Our target was a sigma-70 family RNA polymerase sigma factor from Alteromonadales.

Target sequence: MSFRNDDQLMMDYGKRGDTAAFDILYQRYRKPLFGFIRQQLAEAPANEVFQECWEAIIAQASGYHPSGSFRSFIYTICRRRISDYWRKQIPHEQHHDDDSEINSQSSGAPNPEQIQLQQATESIILMCVGKLPKKQQDVFRLKQAGLAVDEISQQLHVSFETIKSRIRASYQQLRICWERHHD

Starting binder: MSRRERRARRRRENPRVVLEFFDLMERASDLDDVELMQIIKEEIRAAGGDLDGLQAAARRTAALVEEREAQQ

The predicted pose of the binder on its target:
């Protein structure tokens, strides 16, 4: 059993190729990270984002520097990948793949009428998010991905108060759009 | 309640419950409370498009948001 903390394990992997160190980190974080993603995404896209997150973690390993905790590092990557997923769901050119995992949700599953209503509601909300002014849309999606206001401010190089104002404006526009497009 | 009456109720009330969740999400965002935002999202997902479930989730999460606002 390793007595190395997460930062040391990640440095051992990134600098020396210690794959056993990476395996320890993967086993520690695979379940909580997938659970975090599943709170925000359906199972099929959650699996895709989960895989992309670990690919991104591996790709950044050689440059890893422990300025914060490893936990903060991996959740930051994960939040960005979730945000990227939602950005791809903006609007216009989405080809919906048939979801072959429908069979996996057998217990307590919504009936067909409930599924159709849920899909219609989601489609209208996604359309409304896609119509937000770009600056509002960016802030809304990052907030939905779980970033705090100061993290968004740092990432976008925009003041804390402007971020708060854009979030509030985004909800105002979502309400207007939703009221206009529901029946 | 007949099938047609249930469908009509759903058409009237589903849009209103969505607005309730917009309000709750905005208030959780104002608190900068990432955990609370995740709780609200999970309640919506767990309701699975069922109107009664969504209305119950809105009441539960409204109480939680109010509690967190009182603590902040």
């Amino acid at each position: 059993m390793s007595f190395r903390n997460d930062d040391q394990l990640m440095m051992d992997y990134g600098k020396r190729g210690d794959t056993a160190a990476f395996d320890i980190l993967y086993q520690r974080y695979r379940k909580p990270l997938f659970g975090f993603i599943r709170q925000q995404l359906a199972e099929a896209p959650a699996n895709e984002v989960f895989q992309e997150c670990w690919e991104a973690i591996i790709a950044q390993a050689s440059g890893y520097h422990p300025s914060g905790s490893f936990r903060s590092f991996i959740y930051t990557i994960c939040r960005r990948r979730i945000s990227d997923y939602w950005r791809k769901q903006i609007p216009h050119e989405q080809h919906h793949d048939d979801d072959s995992e429908i069979n996996s949700q057998s217990s307590g599953a919504p009936n067909p009428e409930q599924i159709q209503l849920q899909q219609a509601t989601e489609s209208i909300i996604l359309m409304c998010v896609g119509k937000l002014p770009k600056k509002q849309q960016d802030v809304f999606r990052l907030k939905q991905a779980g970033l705090a206001v100061d993290e968004i401010s740092q990432q976008l190089h925009v003041s804390f108060e402007t971020i708060k104002s854009r979030i509030r404006a985004s909800y105002q526009q979502l309400r207007i759009c939703w009221e206009r497009h529901h029946d | 309640m007949s099938r047609r009456e249930r469908r009509a109720r759903r058409r009237r009330e589903n849009p209103r419950v969505v607005l309730e969740f917009f309000d709750l999400m905005e208030r959780a965002s104002d608190l900068d409370d990432v955990e609370l935002m995740q709780i609200i999202k999970e309640e919506i997902r767990a309701a699975g498009g069922d109107l009664d479930g969504l209305q119950a989730a809105a009441r539960r999460t409204a109480a939680l948001v109010e509690e967190r606002e009182a603590q902040q």

Every structure and binding effect here was computed, not measured.

We began with V18T/M37I, which in silico looked like a major downgrade. On the binder's first helix, V18 had rested against the target's W178; on its second, M37 had lain against the target's K143. Threonine added polarity and isoleucine branched near the backbone. Either might have hurt, but the complex was too uncertain to tell.

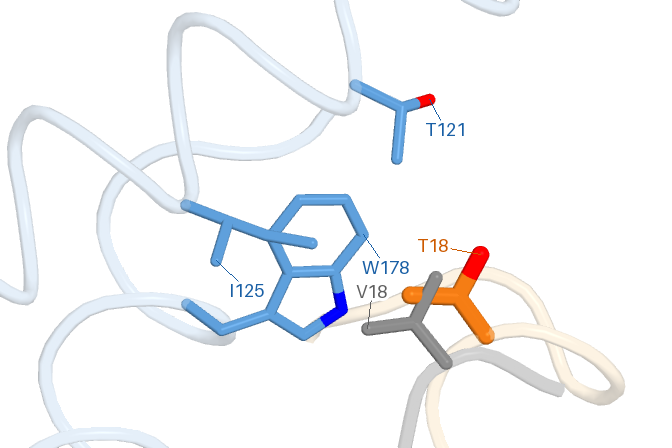
V18T on the earlier pose beside target T121, I125 and W178, with the old side chain gray, the new orange and target residues blue. In every panel, a dashed line is a polar contact in that particular model; the description keeps to bonds found in a majority of the models.

Judged against the start, F22M/M37L conferred improved predicted binding and became the working design. M22 kept phenylalanine's contacts with the target's L174, R175 and W178, while L37 still met K143. Flexible methionine may have settled better into that patch, but unchanged partners left the gain unexplained, and neither mutation was tested alone.

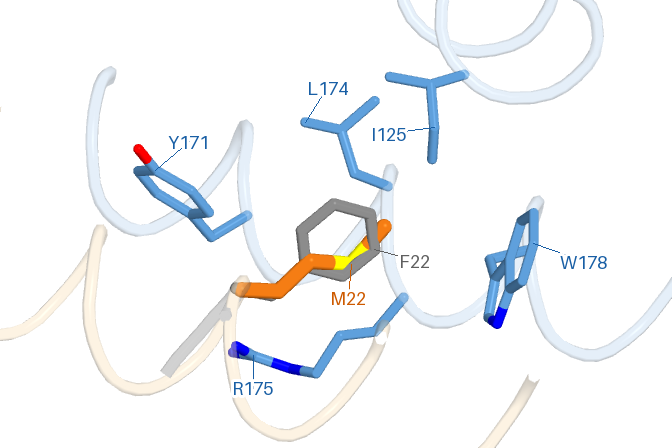
F22M among target Y171, L174, R175 and W178.

E26Q/G49S probably left the binder holding on far less tightly. E26, in the first helix, had leaned on the target's Y171 and formed a salt bridge with R175; the loop residue G49 had only grazed the target. Glutamine removed the bridge's negative charge, a plausible cost, though no reliable complex emerged.

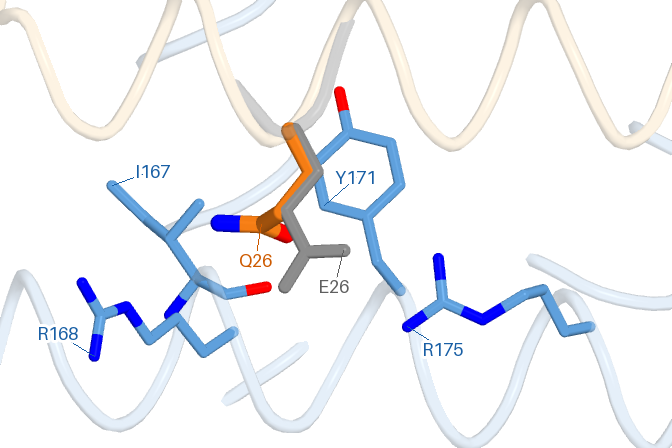
E26Q on the earlier pose, near target R168, Y171 and R175.

For L19P/D23V, predicted binding was much lower, with no dependable placement. L19 had nestled against the target's R175, W178 and E179, while D23 had just brushed R175. Proline in mid-helix probably disturbed the backbone, and valine removed an acid near that arginine.

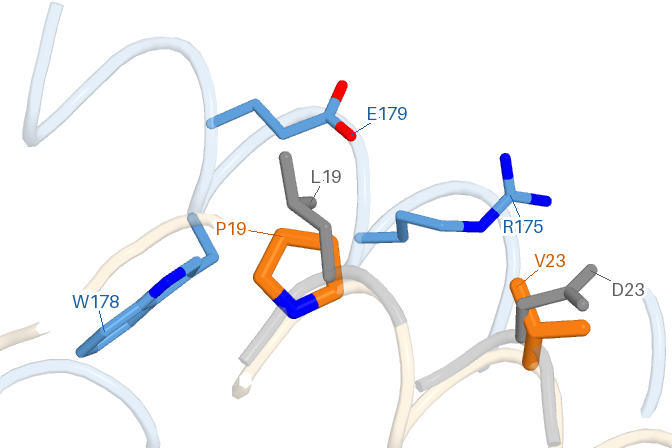
L19P/D23V with target R175, W178 and E179.

Next came E26Q/L37V, whose modelled binding was far weaker than the working design's. The docking was uncertain. Besides neutralizing the partner of the target's R175, this design shortened the side chain that met K143, and valine may not have reached the lysine's hydrocarbon stem.

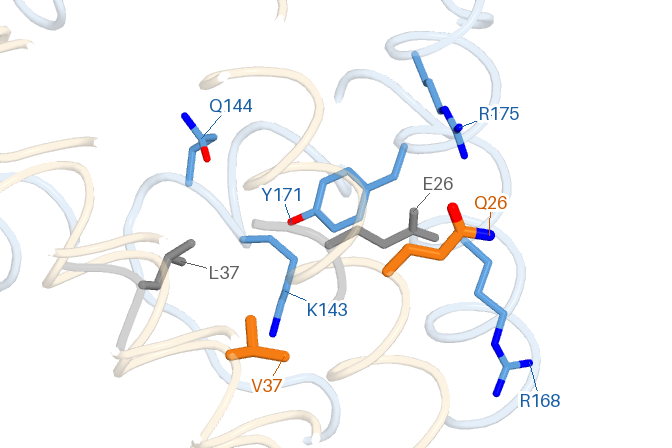
E26Q/L37V with target K143, Y171 and R175.

Checked in silico, E26Q/K41S looked like a steep downgrade. The binder moved, and Q26 kept the target's Y171 but made a hydrogen bond to R175 in place of the salt bridge. K41, on the second helix, had hydrogen-bonded to the side chain and backbone of the target's Q144; the short serine scarcely reached it. Charge and reach may both have mattered.

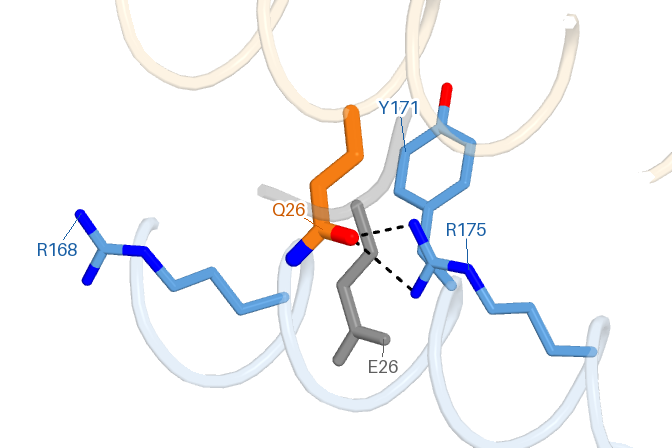
E26Q beside target R168, Y171 and R175.

Against the working design, K41L/E42Y conferred greatly diminished predicted binding and gave no trustworthy complex. Leucine could not donate lysine's hydrogen bonds to the target's Q144, suggesting that a sizeable side chain needed a polar tip here. But tyrosine also added bulk where E42 had touched the target's Q39.

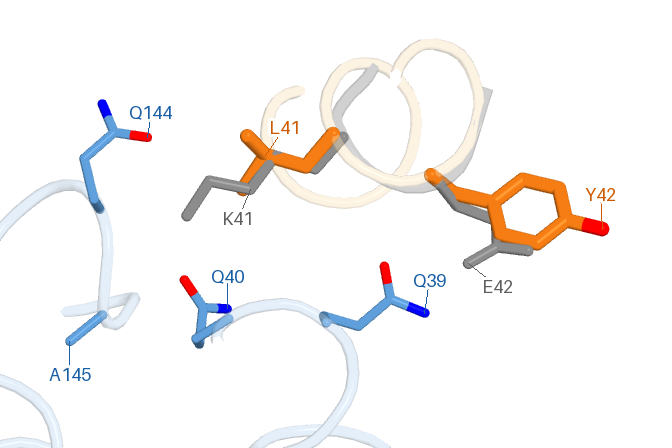
K41L/E42Y on the earlier pose, near target Q39, Q40 and Q144.

N14H/G48A probably left the binder gripping more tightly, and it became the working design. In the first helix, N14 had been resting on the target's L117. Histidine kept that contact, reached T121 and W178, and hydrogen-bonded to T121, as suited a ring offering both surface and polar atoms. In the loop, G48 had skimmed the target's Q114, I115 and Q118, whereas alanine's methyl sat against P110. Either mutation could have contributed.

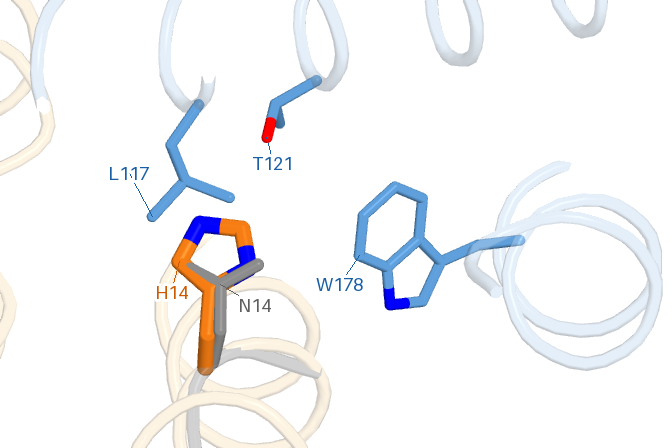
N14H with target L117, T121 and W178, the old binder laid onto the new pose.

For D32G/E42D, expected binding was far lower, and the placement was unreliable. From the loop between the helices, D32 had formed a salt bridge with the target's K143, touched A148 and V149, and hydrogen-bonded to the V149 backbone. Glycine left no side chain for this. Since E42 now had no consistent target contact, D32G was the likelier cause.

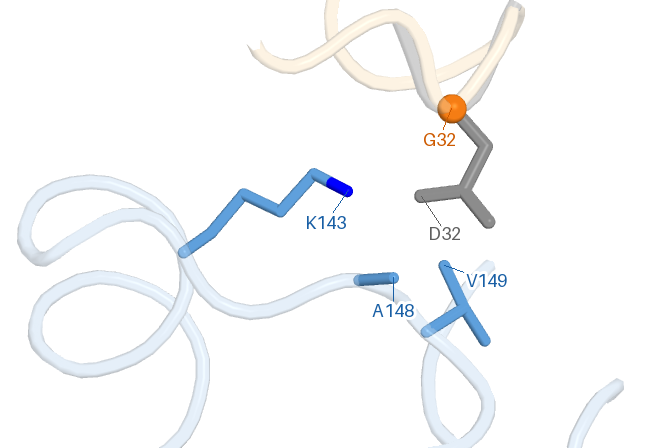
D32G on the earlier pose, beside target K143, A148 and V149.

We then assessed R6K/P15L, and its predicted binding was much weaker than the working design's. R6 had made no lasting contact, but P15 had lain against the target's W178 and H182, with a backbone hydrogen bond to W178. Leucine may have spoiled the fit of that compact ring, though the model was too uncertain to show it.

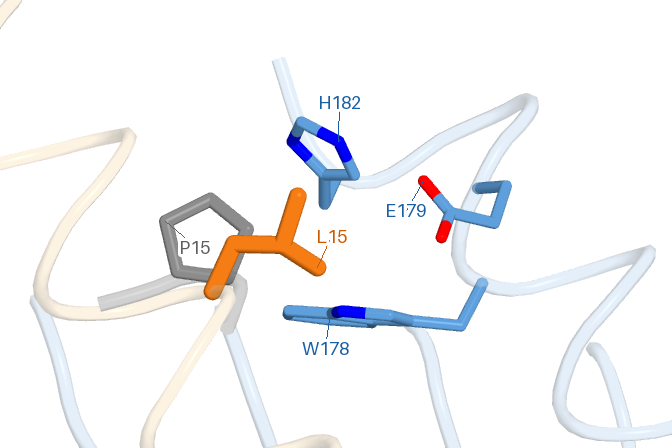
P15L on the earlier pose, near target W178, E179 and H182.

In silico, R10L/V34A looked like a severe downgrade. R10, in the first helix, had paired with the target's E113 and leaned on L117; leucine lost the salt bridge and only grazed L117. On the second helix, alanine gave up valine's contacts with the target's G146 and A148. The binder shifted and its L37 left K143, suggesting that both ends of the interface had loosened.

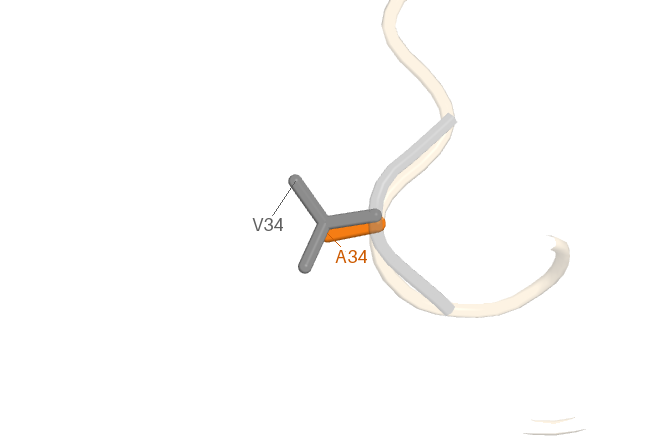
V34A, the old binder laid onto the new pose, with no target residue near enough to draw.

Compared with the working design, M22S/Q38H conferred sharply reduced predicted binding, without a credible docking. Small, polar serine probably could not cover the target's L174, R175 and W178 as methionine had. Histidine might also have disrupted the hydrogen bond from Q38, on the second helix, to the backbone of the target's Q144.

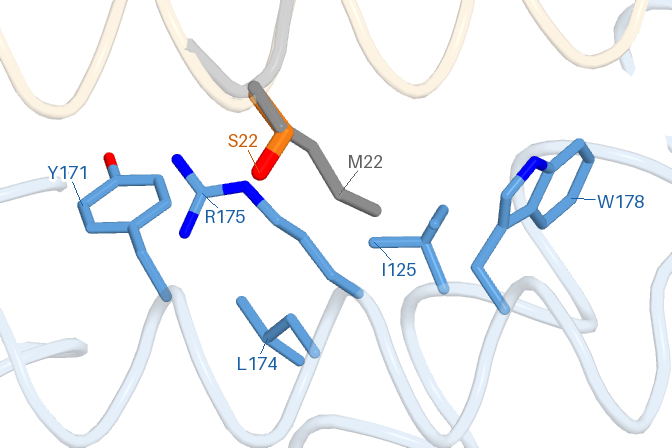
M22S on the earlier pose, among target L174, R175 and W178.

H14K/E26Q probably left the binder attached far more loosely. Lysine kept none of histidine's contacts, and in the rearranged complex Q26 left the target's Y171 and R175 for Q27 and R30. The binder's R10 also lost its contact with L117, and K41 its side-chain hydrogen bond to Q144. Every design containing E26Q had fared badly, which implicated the lost charge, although a second mutation always accompanied it.

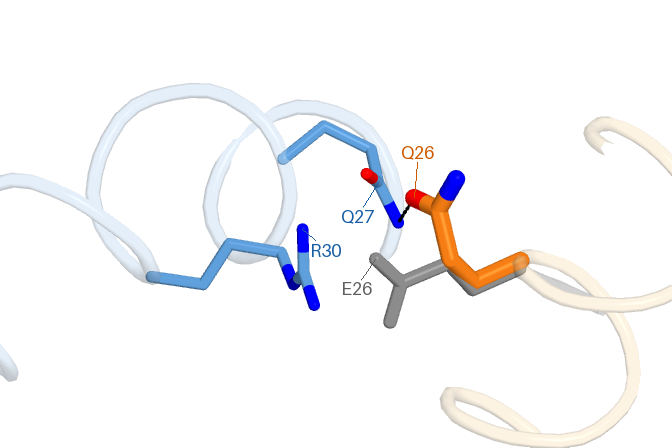
E26Q with target Q27 and R30, the old binder laid onto the new pose.

For R7I/R45N, computed binding was much lower, and no convincing complex formed. R7 had paired with the target's E113 at the start but now had no persistent contact, and R45, on the second helix, only brushed the target's Q118. The contacts did not explain this result.

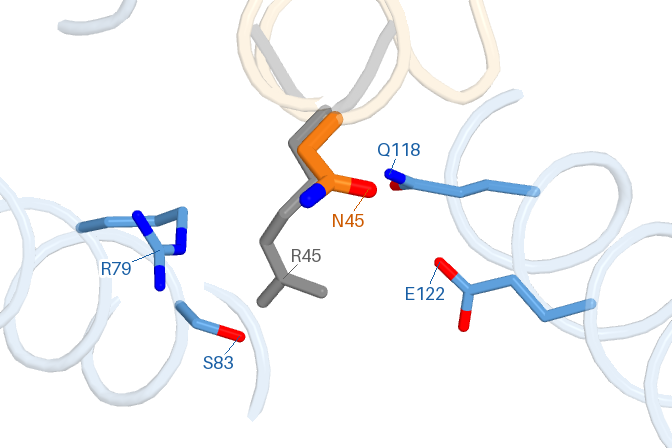
R45N on the earlier pose, near target R79, Q118 and E122.

With E42R/D50F, modelled binding was far weaker than the working design's, and the docking was doubtful. E42 had no regular partner, while the loop residue D50 had rested on the target's Q114. A bulky aromatic ring may have fitted poorly there, though the charge reversal at 42 could also have mattered.

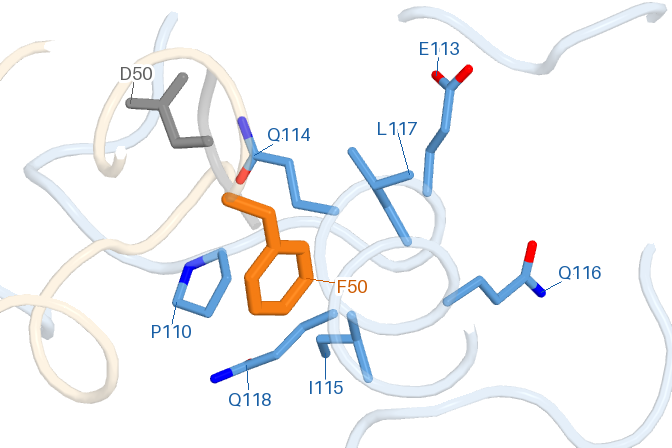
D50F on the earlier pose, near target E113, Q114 and L117.

Checked in silico, M22L/A48G looked like a wash, so the working design stayed. L22 kept the target's L174 and R175 but traded W178 for Y171, and G48 gave up P110. As the binder shifted, its L19 picked up the target's E179. Gains may have offset losses, or perhaps neither mutation mattered much.

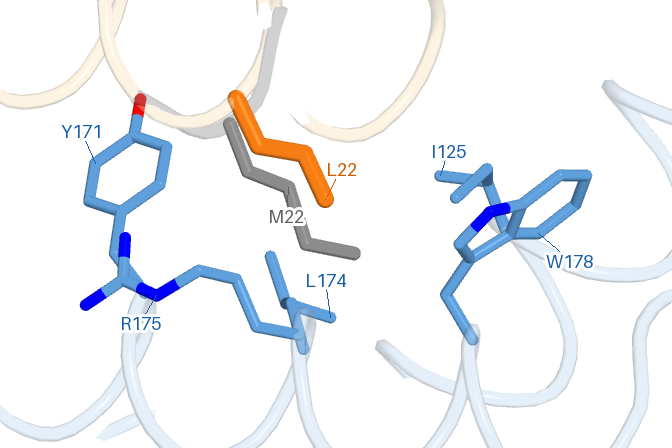
M22L among target Y171, L174, R175 and W178.

The best design overall therefore carried N14H/F22M/M37L/G48A. It was predicted to bind far better than the start, with a confidently modelled interface.

Final binder: MSRRERRARRRREHPRVVLEFMDLMERASDLDDVELLQIIKEEIRAAAGDLDGLQAAARRTAALVEEREAQQ

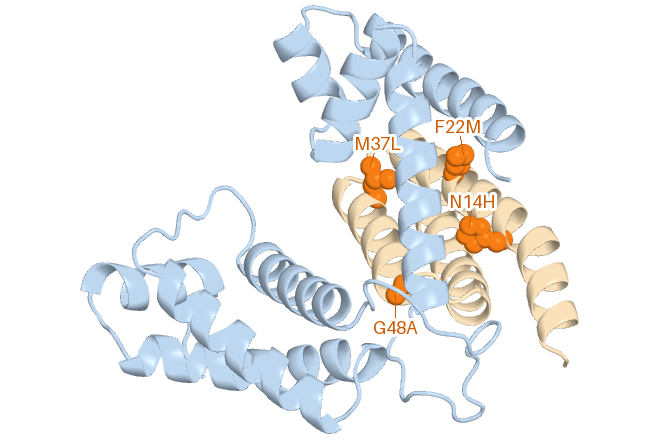
The final complex, with the target pale blue, the binder pale orange and side chains differing from the start as orange spheres.

So what did this target want? Mutations always came in pairs, so the lessons for single positions remained inferences. The predictions favored a nonpolar face on the binder's first helix: P15, V18, L19, methionine or perhaps leucine at 22, and M25, covering the target's Y171, L174, R175 and W178. Histidine at 14 extended that face toward L117 and T121.

Around it, they favored complementary charges, with the binder's R10, E26, D30 and D32 meeting the target's E113, R175, R168 and K143, respectively. On the second helix, they favored nonpolar V34 and L37 against the target's G146, A148 and K143, with the hydrogen-bond donors Q38 and K41 reaching Q144. Alanine at 48 fitted beside the target's P110, though it was not clearly needed.

The predictions disfavored designs that removed salt bridges, shortened contacting side chains or made nonpolar ones polar, put proline in mid-helix, or placed a bulky ring at 50. Even changing arginines with little visible contact proved costly in the models.